Shaping a minibinder against UPF0237 protein Mtc_0294

The starting design is a 94-residue minibinder that sets a strand and a helix against the beta sheet of UPF0237 protein Mtc_0294, from Euryarchaeota. All structures and binding effects here are computed rather than measured, and may be mistaken.

Target: MAKERAVITVTGVDHPGIIAAITKALADQDVNIEDLSQTIVQGLFTMILIADITDHDLSKLQQTMARVGKKQGVQITVQHEDIFKYMHRV

Starting binder: SEEIRRAGNNIELRVRREGLYADLSLYAFDERGNRIGDDPDQPVFRKRLRRRDADWAAIVLHALRQTLPEFFPISDDELRELIRFAKEQVLRVQ

This is the structural model for those sequences.
């Protein structure tokens, strides 16, 4: 089966526990995290996470992340990797 | 060596290649030309990429624009050119 990935983006007012809540929700669904990068700019938290969604339902993951985002007061977007394949290759 | 690309007057991306890795450092500037961030000597975002992960550069820049739009006041064309530059530098053999 071909590997599928999702890009999960998170932004909102920084507070403790944002990463923990997101990673716990992913672990509970057996979604593997392949990469995670985050930064804080003037109190604004942002995170970009790559998840392996092979054999996972993207819609279900989107719903789970929306619920987590609401609880944490952050915006979470889950997009299939294909949305980014429009970028030109060198 | 380090390659530098600016997008408008607000964004500067630096890409430094080291062996199998490329380091992306992103700097943002306000409308007065002042560095955005708490430490003027640090980029607002830094990511070390493996050269085989050049698509990660596109993902990072697109996602940063999406999540931090106030710090990325650049056009879609400027973003596209910045992404092309980043991918070229990550993939470059030398």
């Amino acid at each position: 089966m071909a590997k599928e990935r999702a890009v999960i983006t998170v932004t909102g007012v920084d507070h403790p526990g944002i990463i923990a809540a997101i990673t716990k929700a992913l672990a509970d669904q057996d979604v593997n995290i392949e990469d995670l990068s985050q930064t804080i700019v003037q109190g604004l938290f942002t995170m970009i996470l790559i998840a392996d969604i092979t054999d996972h339902d993207l819609s279900k993951l989107q719903q789970t992340m929306a619920r987590v985002g609401k609880k944490q007061g952050v915006q979470i977007t889950v997009q299939h990797e294909d949305i980014f394949k429009y970028m030109h290759r060198v | 060596s380090e390659e530098i690309r600016r997008a408008g007057n607000n964004i500067e991306l630096r890409v430094r290649r080291e062996g199998l890795y490329a380091d992306l450092s992103l700097y943002a500037f306000d409308e007065r030309g002042n560095r955005i961030g708490d430490d003027p000597d640090q980029p607002v975002f830094r990511k070390r990429l493996r050269r085989r992960d050049a698509d990660w550069a596109a993902i990072v820049l697109h996602a940063l624009r999406q999540t931090l739009p106030e710090f990325f006041p650049i056009s879609d064309d400027e973003l596209r050119e910045l992404i092309r530059f980043a991918k070229e530098q990550v993939l470059r053999v030398q």

Target residues are marked as such; all others belong to the binder. Along the binder's fourth strand, Val44, Phe45 and Lys47 meet target Asp35, Ser37 and Thr39. The first helix covers target Ile48 and Ile50 and reaches the target's helical Phe84 and Met87. This design is the initial reference, and mutations carry forward only when a variant replaces it.

How would Asp38Asn/Gln42Glu/Val93Leu change engagement with the target?

Prediction: It stays about the same. Among these loop positions, only Asn38 gains a contact, with target Ile40, while Phe45 and Lys47 lose some packing.

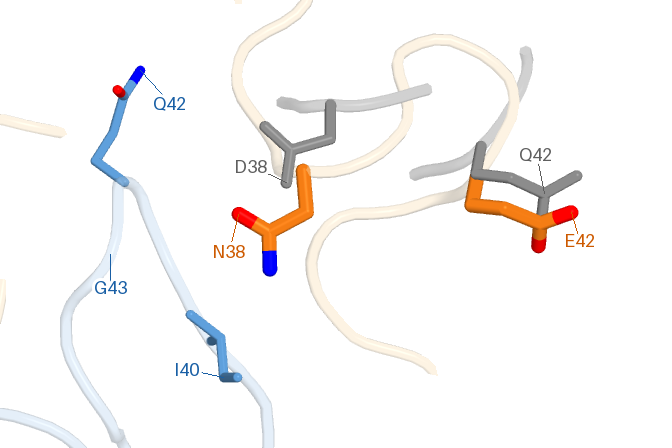
Asp38Asn/Gln42Glu near target Ile40, Gln42 and Gly43, with old side chains gray, new ones orange and target residues blue. In every panel, a dashed line is a polar contact in that particular model; the text goes by what most predictions agree on, which may be fewer bonds.

Is Gly37Thr/Arg80Gln/Leu91Trp worth making?

Prediction: Not for binding; little change is expected. Thr37 and Gln80 only graze the target, and Trp91 makes no lasting contact. New loop backbone hydrogen bonds to target Ile40 and Gln42 may be offset by packing lost elsewhere.

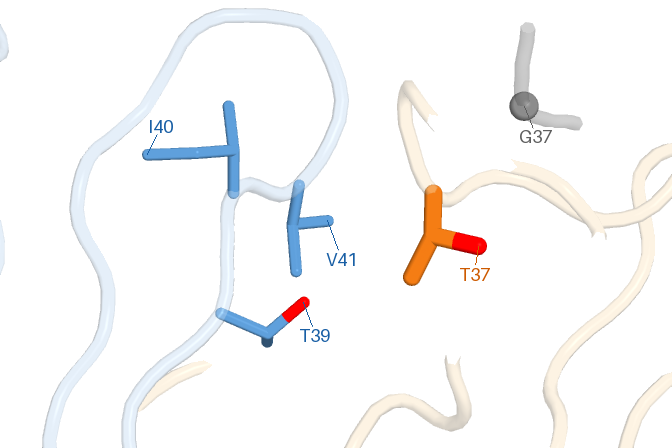
Gly37Thr beside target Thr39, Ile40 and Val41.

Does Leu64Ile/Arg80Ser compromise recognition?

Prediction: Yes, severely, leaving no reliable binding arrangement. Leu64 in the first helix rests on target Ile48, whereas Arg80 hardly participates, so isoleucine's different branching is the likelier cause.

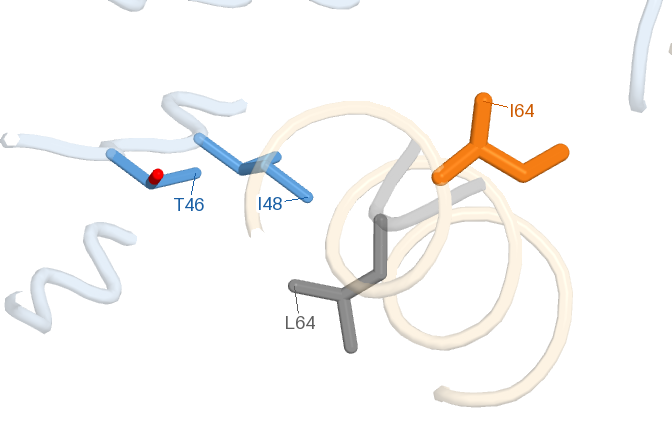
Leu64Ile with target Thr46 and Ile48.

What is the expected effect of Phe45Leu/Ile83Phe/Arg84Ile?

Prediction: Binding falls sharply, and the binder cannot be confidently placed. Shrinking Phe45 may remove support against target Ser37 and Thr39, while enlarging Ile83 in the second helix may crowd target Met87.

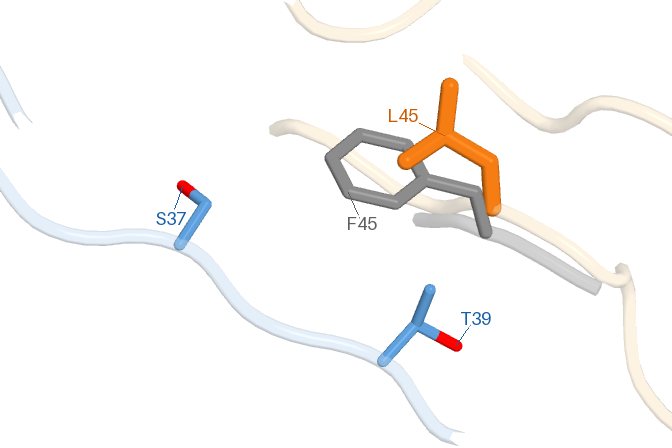
Phe45Leu, overlaid on the reference pose, with target Ser37 and Thr39.

Can Phe71Ser/Lys87Gln/Glu88Trp be regarded as beneficial?

Prediction: No, it is highly detrimental, and no convincing complex emerges. Serine probably cannot replace the loop ring covering target Val41 and Gln42. Lys87's hydrogen bond to the backbone of target Met87 is also at risk.

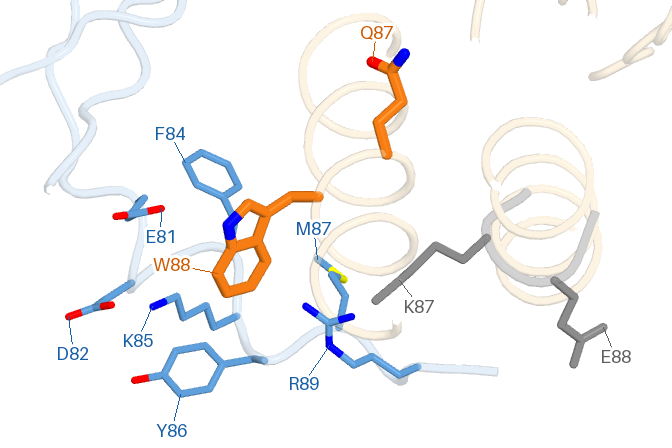
Lys87Gln/Glu88Trp, overlaid on the reference pose, near target Phe84 and Met87.

How would Ala58Leu/His62Ala alter engagement?

Prediction: It strengthens engagement, and this variant becomes the reference. In the first helix, position 58 moves from target Met87 to target Phe84, while position 62 keeps target Phe84 and trades target Met87 for His88. Gln66 and Leu79 also join in. Redistributing bulk plausibly lets the helices nest better.

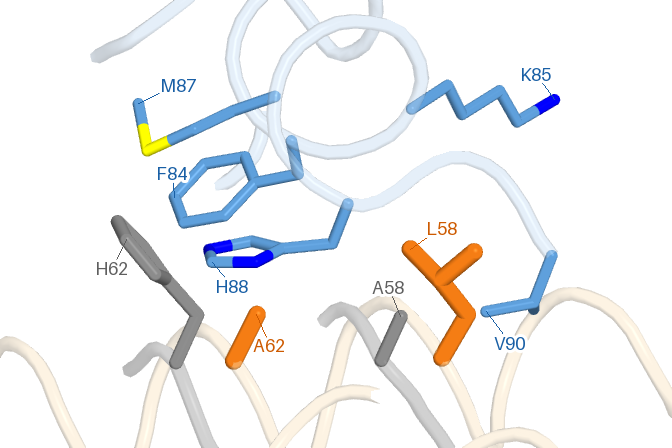
Ala58Leu/His62Ala facing target Phe84, Met87 and His88.

Is Ser1Gly/Ala62Trp worthwhile?

Prediction: Probably not; binding falls. Position 1 stays out of the interface. Trp62 reaches target Met87 instead of His88, Gln66 leaves target Phe84, and Asp55 loses its salt bridge to target Lys85, suggesting the ring is too bulky.

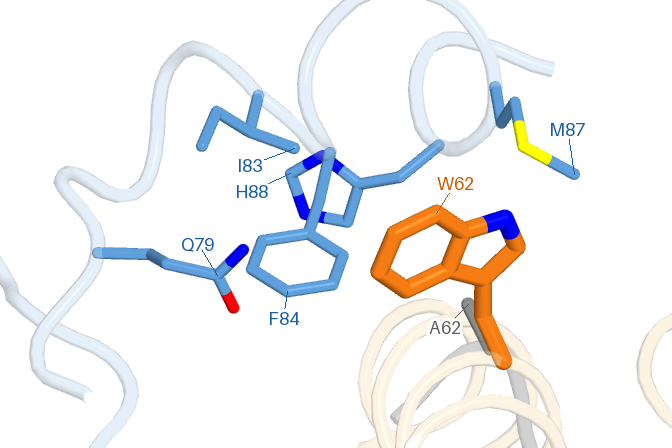
Ala62Trp among target Phe84, Met87 and His88.

Does Asp55Trp/Thr67Gln/Leu68Tyr impair recognition?

Prediction: Yes, it does. Gln67 and Tyr68 add hydrogen bonds to target Thr11 and Thr46, but Trp55 exchanges the salt bridge with target Lys85 for contact with target Arg5 and Ile50. The additions apparently fail to cover the losses.

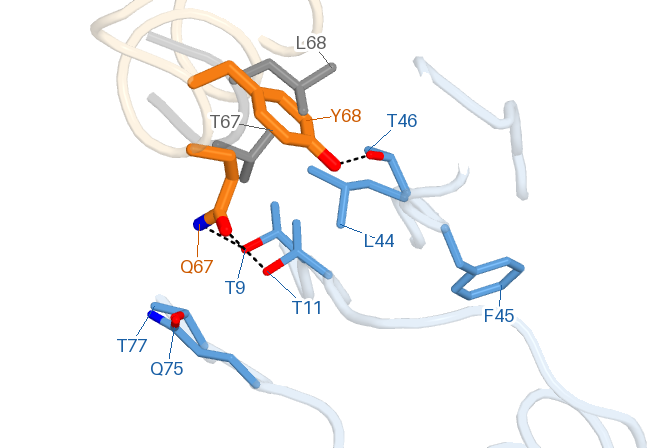
Thr67Gln/Leu68Tyr over target Thr9, Thr11, Leu44 and Thr46.

What should Leu64Phe/Arg84Lys do to binding?

Prediction: It should diminish binding. Position 84 remains marginal. Phe64 spreads beyond target Ile48 to target Thr39 and Thr46, while Phe45 loses target Thr39, so the rings may compete for space.

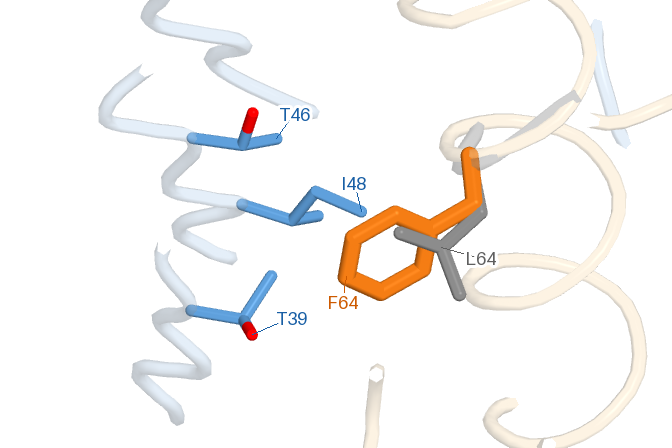
Leu64Phe against target Thr39, Thr46 and Ile48.

Can Asp38Ser/Leu68Asn/Phe71Ala be considered helpful?

Prediction: No, it is detrimental. Ser38 drops a hydrogen bond to the backbone of target Gln42. Asn68 bonds to target Thr46 but leaves target Leu44, and Ala71 scarcely reaches target Val41, probably uncovering a hydrophobic patch.

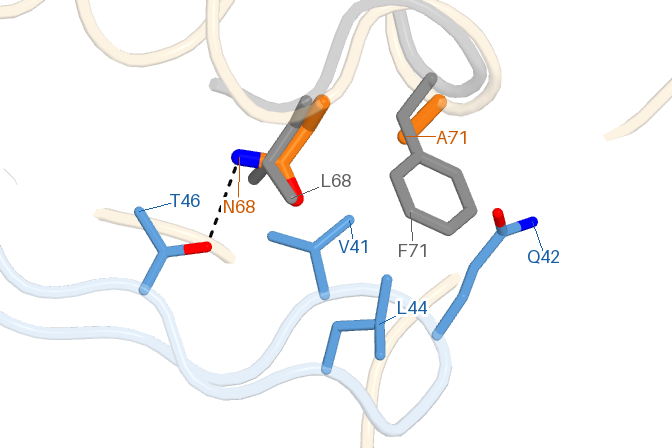
Leu68Asn/Phe71Ala with target Val41, Gln42, Leu44 and Thr46.

How would Phe45Asn/Arg80Ile/Lys87Trp affect engagement?

Prediction: It greatly weakens engagement, with no dependable placement. Arg80 and Lys87 only brush the target in the reference, which points toward losing Phe45's broad contact with the target strand.

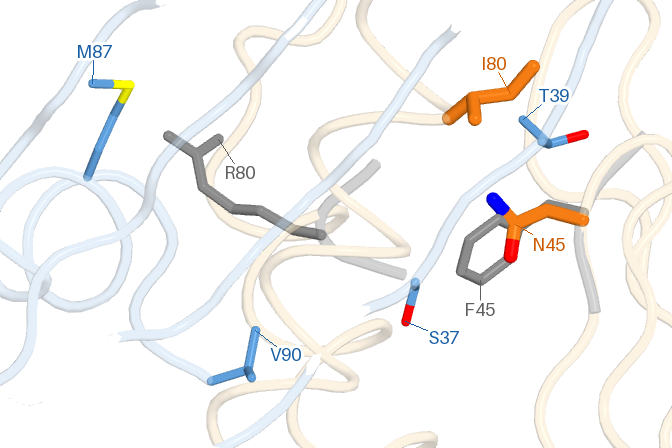
Phe45Asn/Arg80Ile, overlaid on the reference pose, with target Ser37, Thr39, Met87 and Val90.

Is Asp38Asn/Trp56Arg/Leu68Asn worth adopting?

Prediction: Probably, yes; binding improves, making this the reference. In the first helix, Arg56 keeps tryptophan's contact with target Ile50 and adds a salt bridge to target Asp35, a plausible source of the gain. Asn38 adds a hydrogen bond to the backbone of target Ile40, while Asn68 trades packing for one to target Thr46. Their separate contributions are unknown.

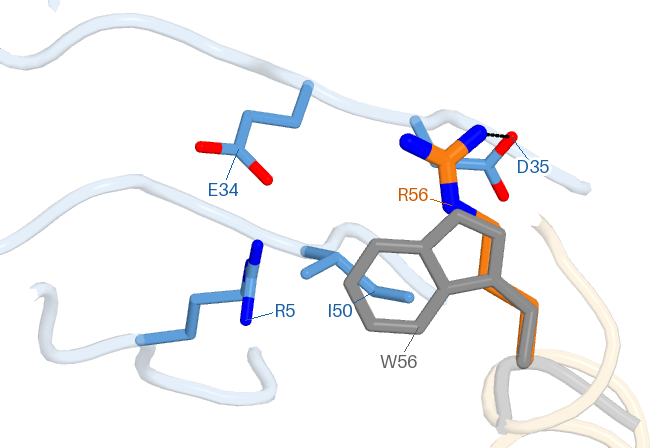
Trp56Arg near target Glu34, Asp35 and Ile50.

Does Lys47His/Asn68Asp/Leu79Met compromise recognition?

Prediction: Yes, badly. His47 still bonds to target Ser37 but loses the salt bridge to target Asp35. Asp68 keeps its bond to target Thr46, though its charge may be costly there, and Met79 slips away from target His88.

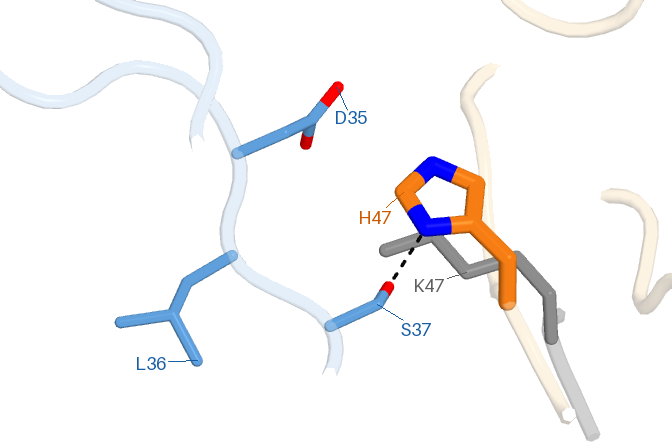
Lys47His beside target Asp35 and Ser37.

What effect is expected from Thr67His/Lys87Tyr?

Prediction: Binding diminishes. His67 swaps target Thr11 for Thr77, Tyr87 has no stable partner, and Ala62 and Leu79 lose target His88. The larger residue at 67 may shift the first helix.

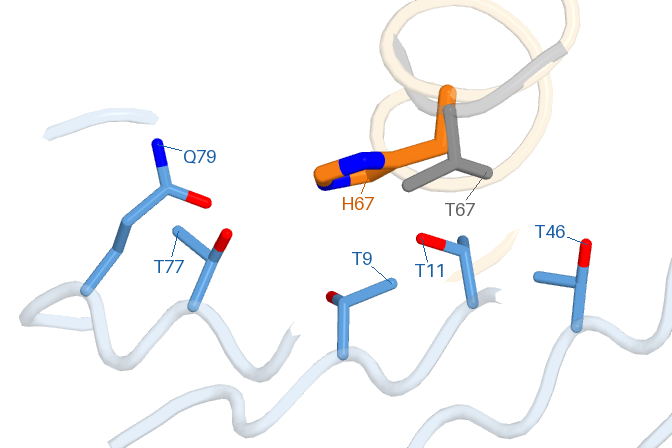
Thr67His over target Thr9, Thr11 and Thr77.

Can Lys47Arg/Leu64His/Phe71Tyr be counted as beneficial?

Prediction: No, it is strongly detrimental. Arg47 keeps the salt bridge but leaves target Ser37, which now bonds to His64, and Phe45 loses its strand packing. Tyr71 adds a hydrogen bond to target Gln42, apparently too little to offset a disturbed core.

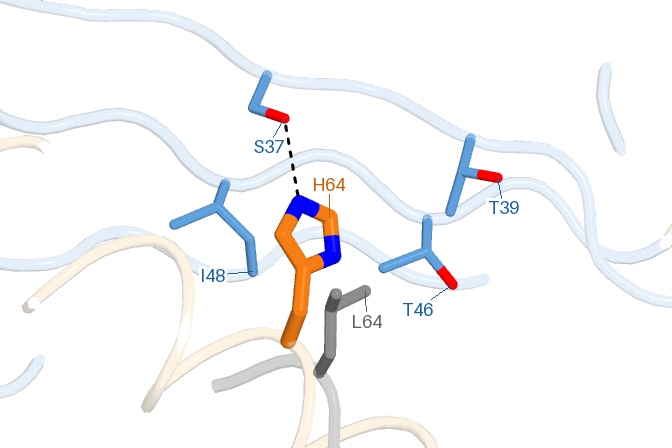
Leu64His with target Ser37, Thr39 and Ile48.

How would Val44Ala/Ala62Glu/Arg80Met change engagement?

Prediction: It weakens engagement. Ala44 keeps the backbone hydrogen bond to target Thr39 but loses target Val41. Met80 moves from target Val90 to His88. Glu62 bonds to that histidine, yet puts a possibly unwelcome charge against target Phe84 and Met87.

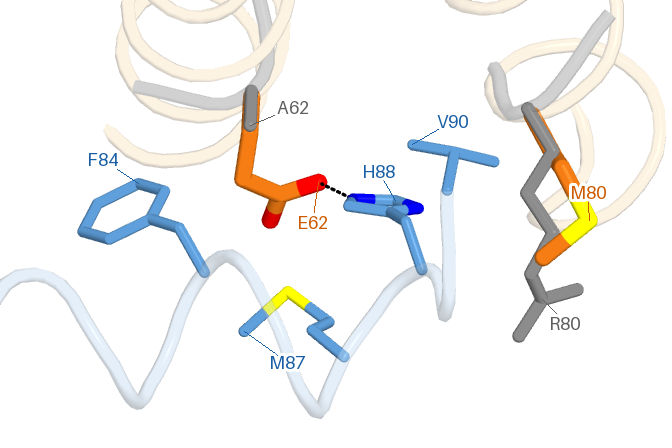
Ala62Glu/Arg80Met near target Phe84, Met87, His88 and Val90.

Is Asn38Arg/Phe45Trp/Asp55Glu worth trying?

Prediction: Probably not; binding drops steeply. Arg38 forfeits hydrogen bonds to the backbone of target Ile40 and Gln42, and Glu55 has no steady partner. Trp45 only skims target Ser37 and Thr39, suggesting its larger ring fits poorly.

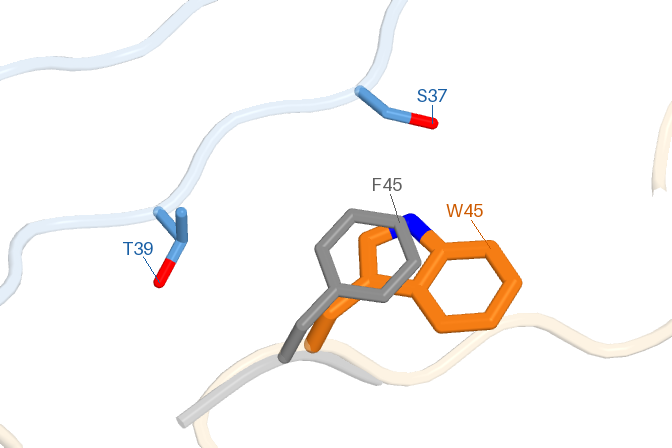
Phe45Trp beside target Ser37 and Thr39.

Does Thr67Gly/Leu79Met/Arg84Trp harm recognition?

Prediction: Yes, recognition suffers. Gly67 has no side chain to cover target Thr9 and Thr11 and may loosen its helix. In the second helix, Met79 and Trp84 lose target His88 and Val90, respectively.

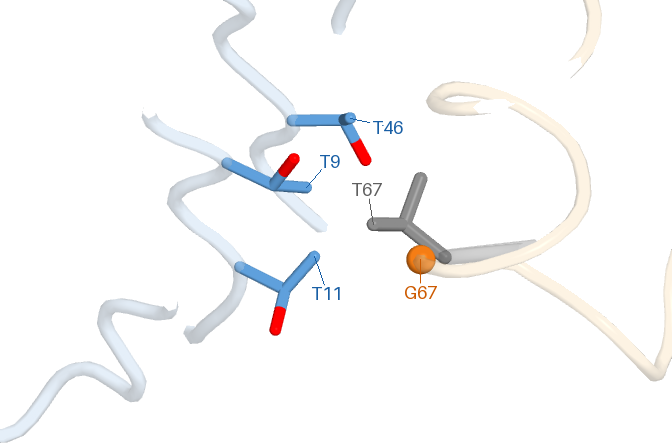
Thr67Gly over target Thr9 and Thr11.

What is the expected effect of Glu3Arg/Gln42Glu/Asn68Leu?

Prediction: Binding is enhanced, and this variant becomes the reference. Leu68 replaces asparagine's hydrogen bond with packing against target Leu44 and Thr46, and Arg56 gains a salt bridge to target Glu34. Arg3 and Glu42 make no lasting contact, so leucine is the likeliest contributor, though it is not tested alone.

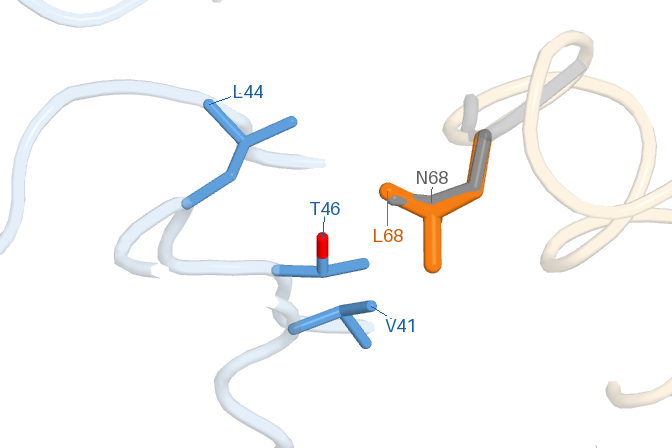
Asn68Leu with target Val41, Leu44 and Thr46.

The best design overall carries Glu3Arg/Asp38Asn/Gln42Glu/Trp56Arg/Ala58Leu/His62Ala. Its interface is confidently modelled, and its predicted binding is far better than at the start.

Final binder: SERIRRAGNNIELRVRREGLYADLSLYAFDERGNRIGNDPDEPVFRKRLRRRDADRALIVLAALRQTLPEFFPISDDELRELIRFAKEQVLRVQ

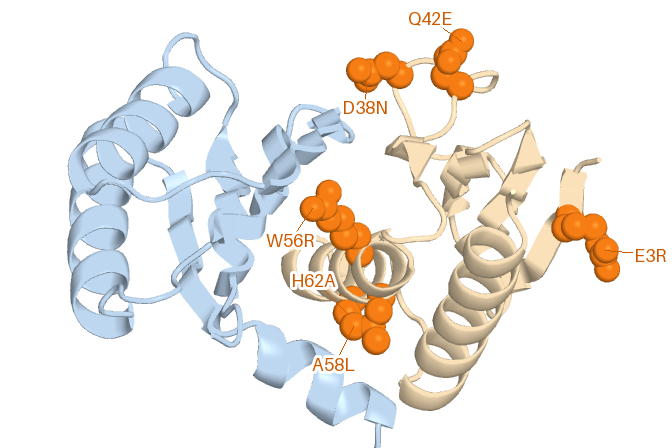
The final complex, with the target pale blue, the binder pale orange and side chains that differ from the start as orange spheres.

Because mutations come in groups, lessons about single positions are inferences. Along the target strand, the predictions favor Val44's backbone bond to target Thr39, phenylalanine at 45, and Lys47 and Arg56 facing the acidic patch of target Glu34 and Asp35. Over the sheet, they favor leucine at 64 on target Ile48, compact threonine at 67 on target Thr9 and Thr11, and hydrophobic Leu68 and Phe71 on target Leu44 and Val41. Against target Phe84 and His88, they favor leucine at 58 paired with small alanine at 62, supported by Leu79. They argue against resizing Phe45, reshaping Leu64, putting bulk or charge at 62, and giving up snug packing merely to add hydrogen bonds.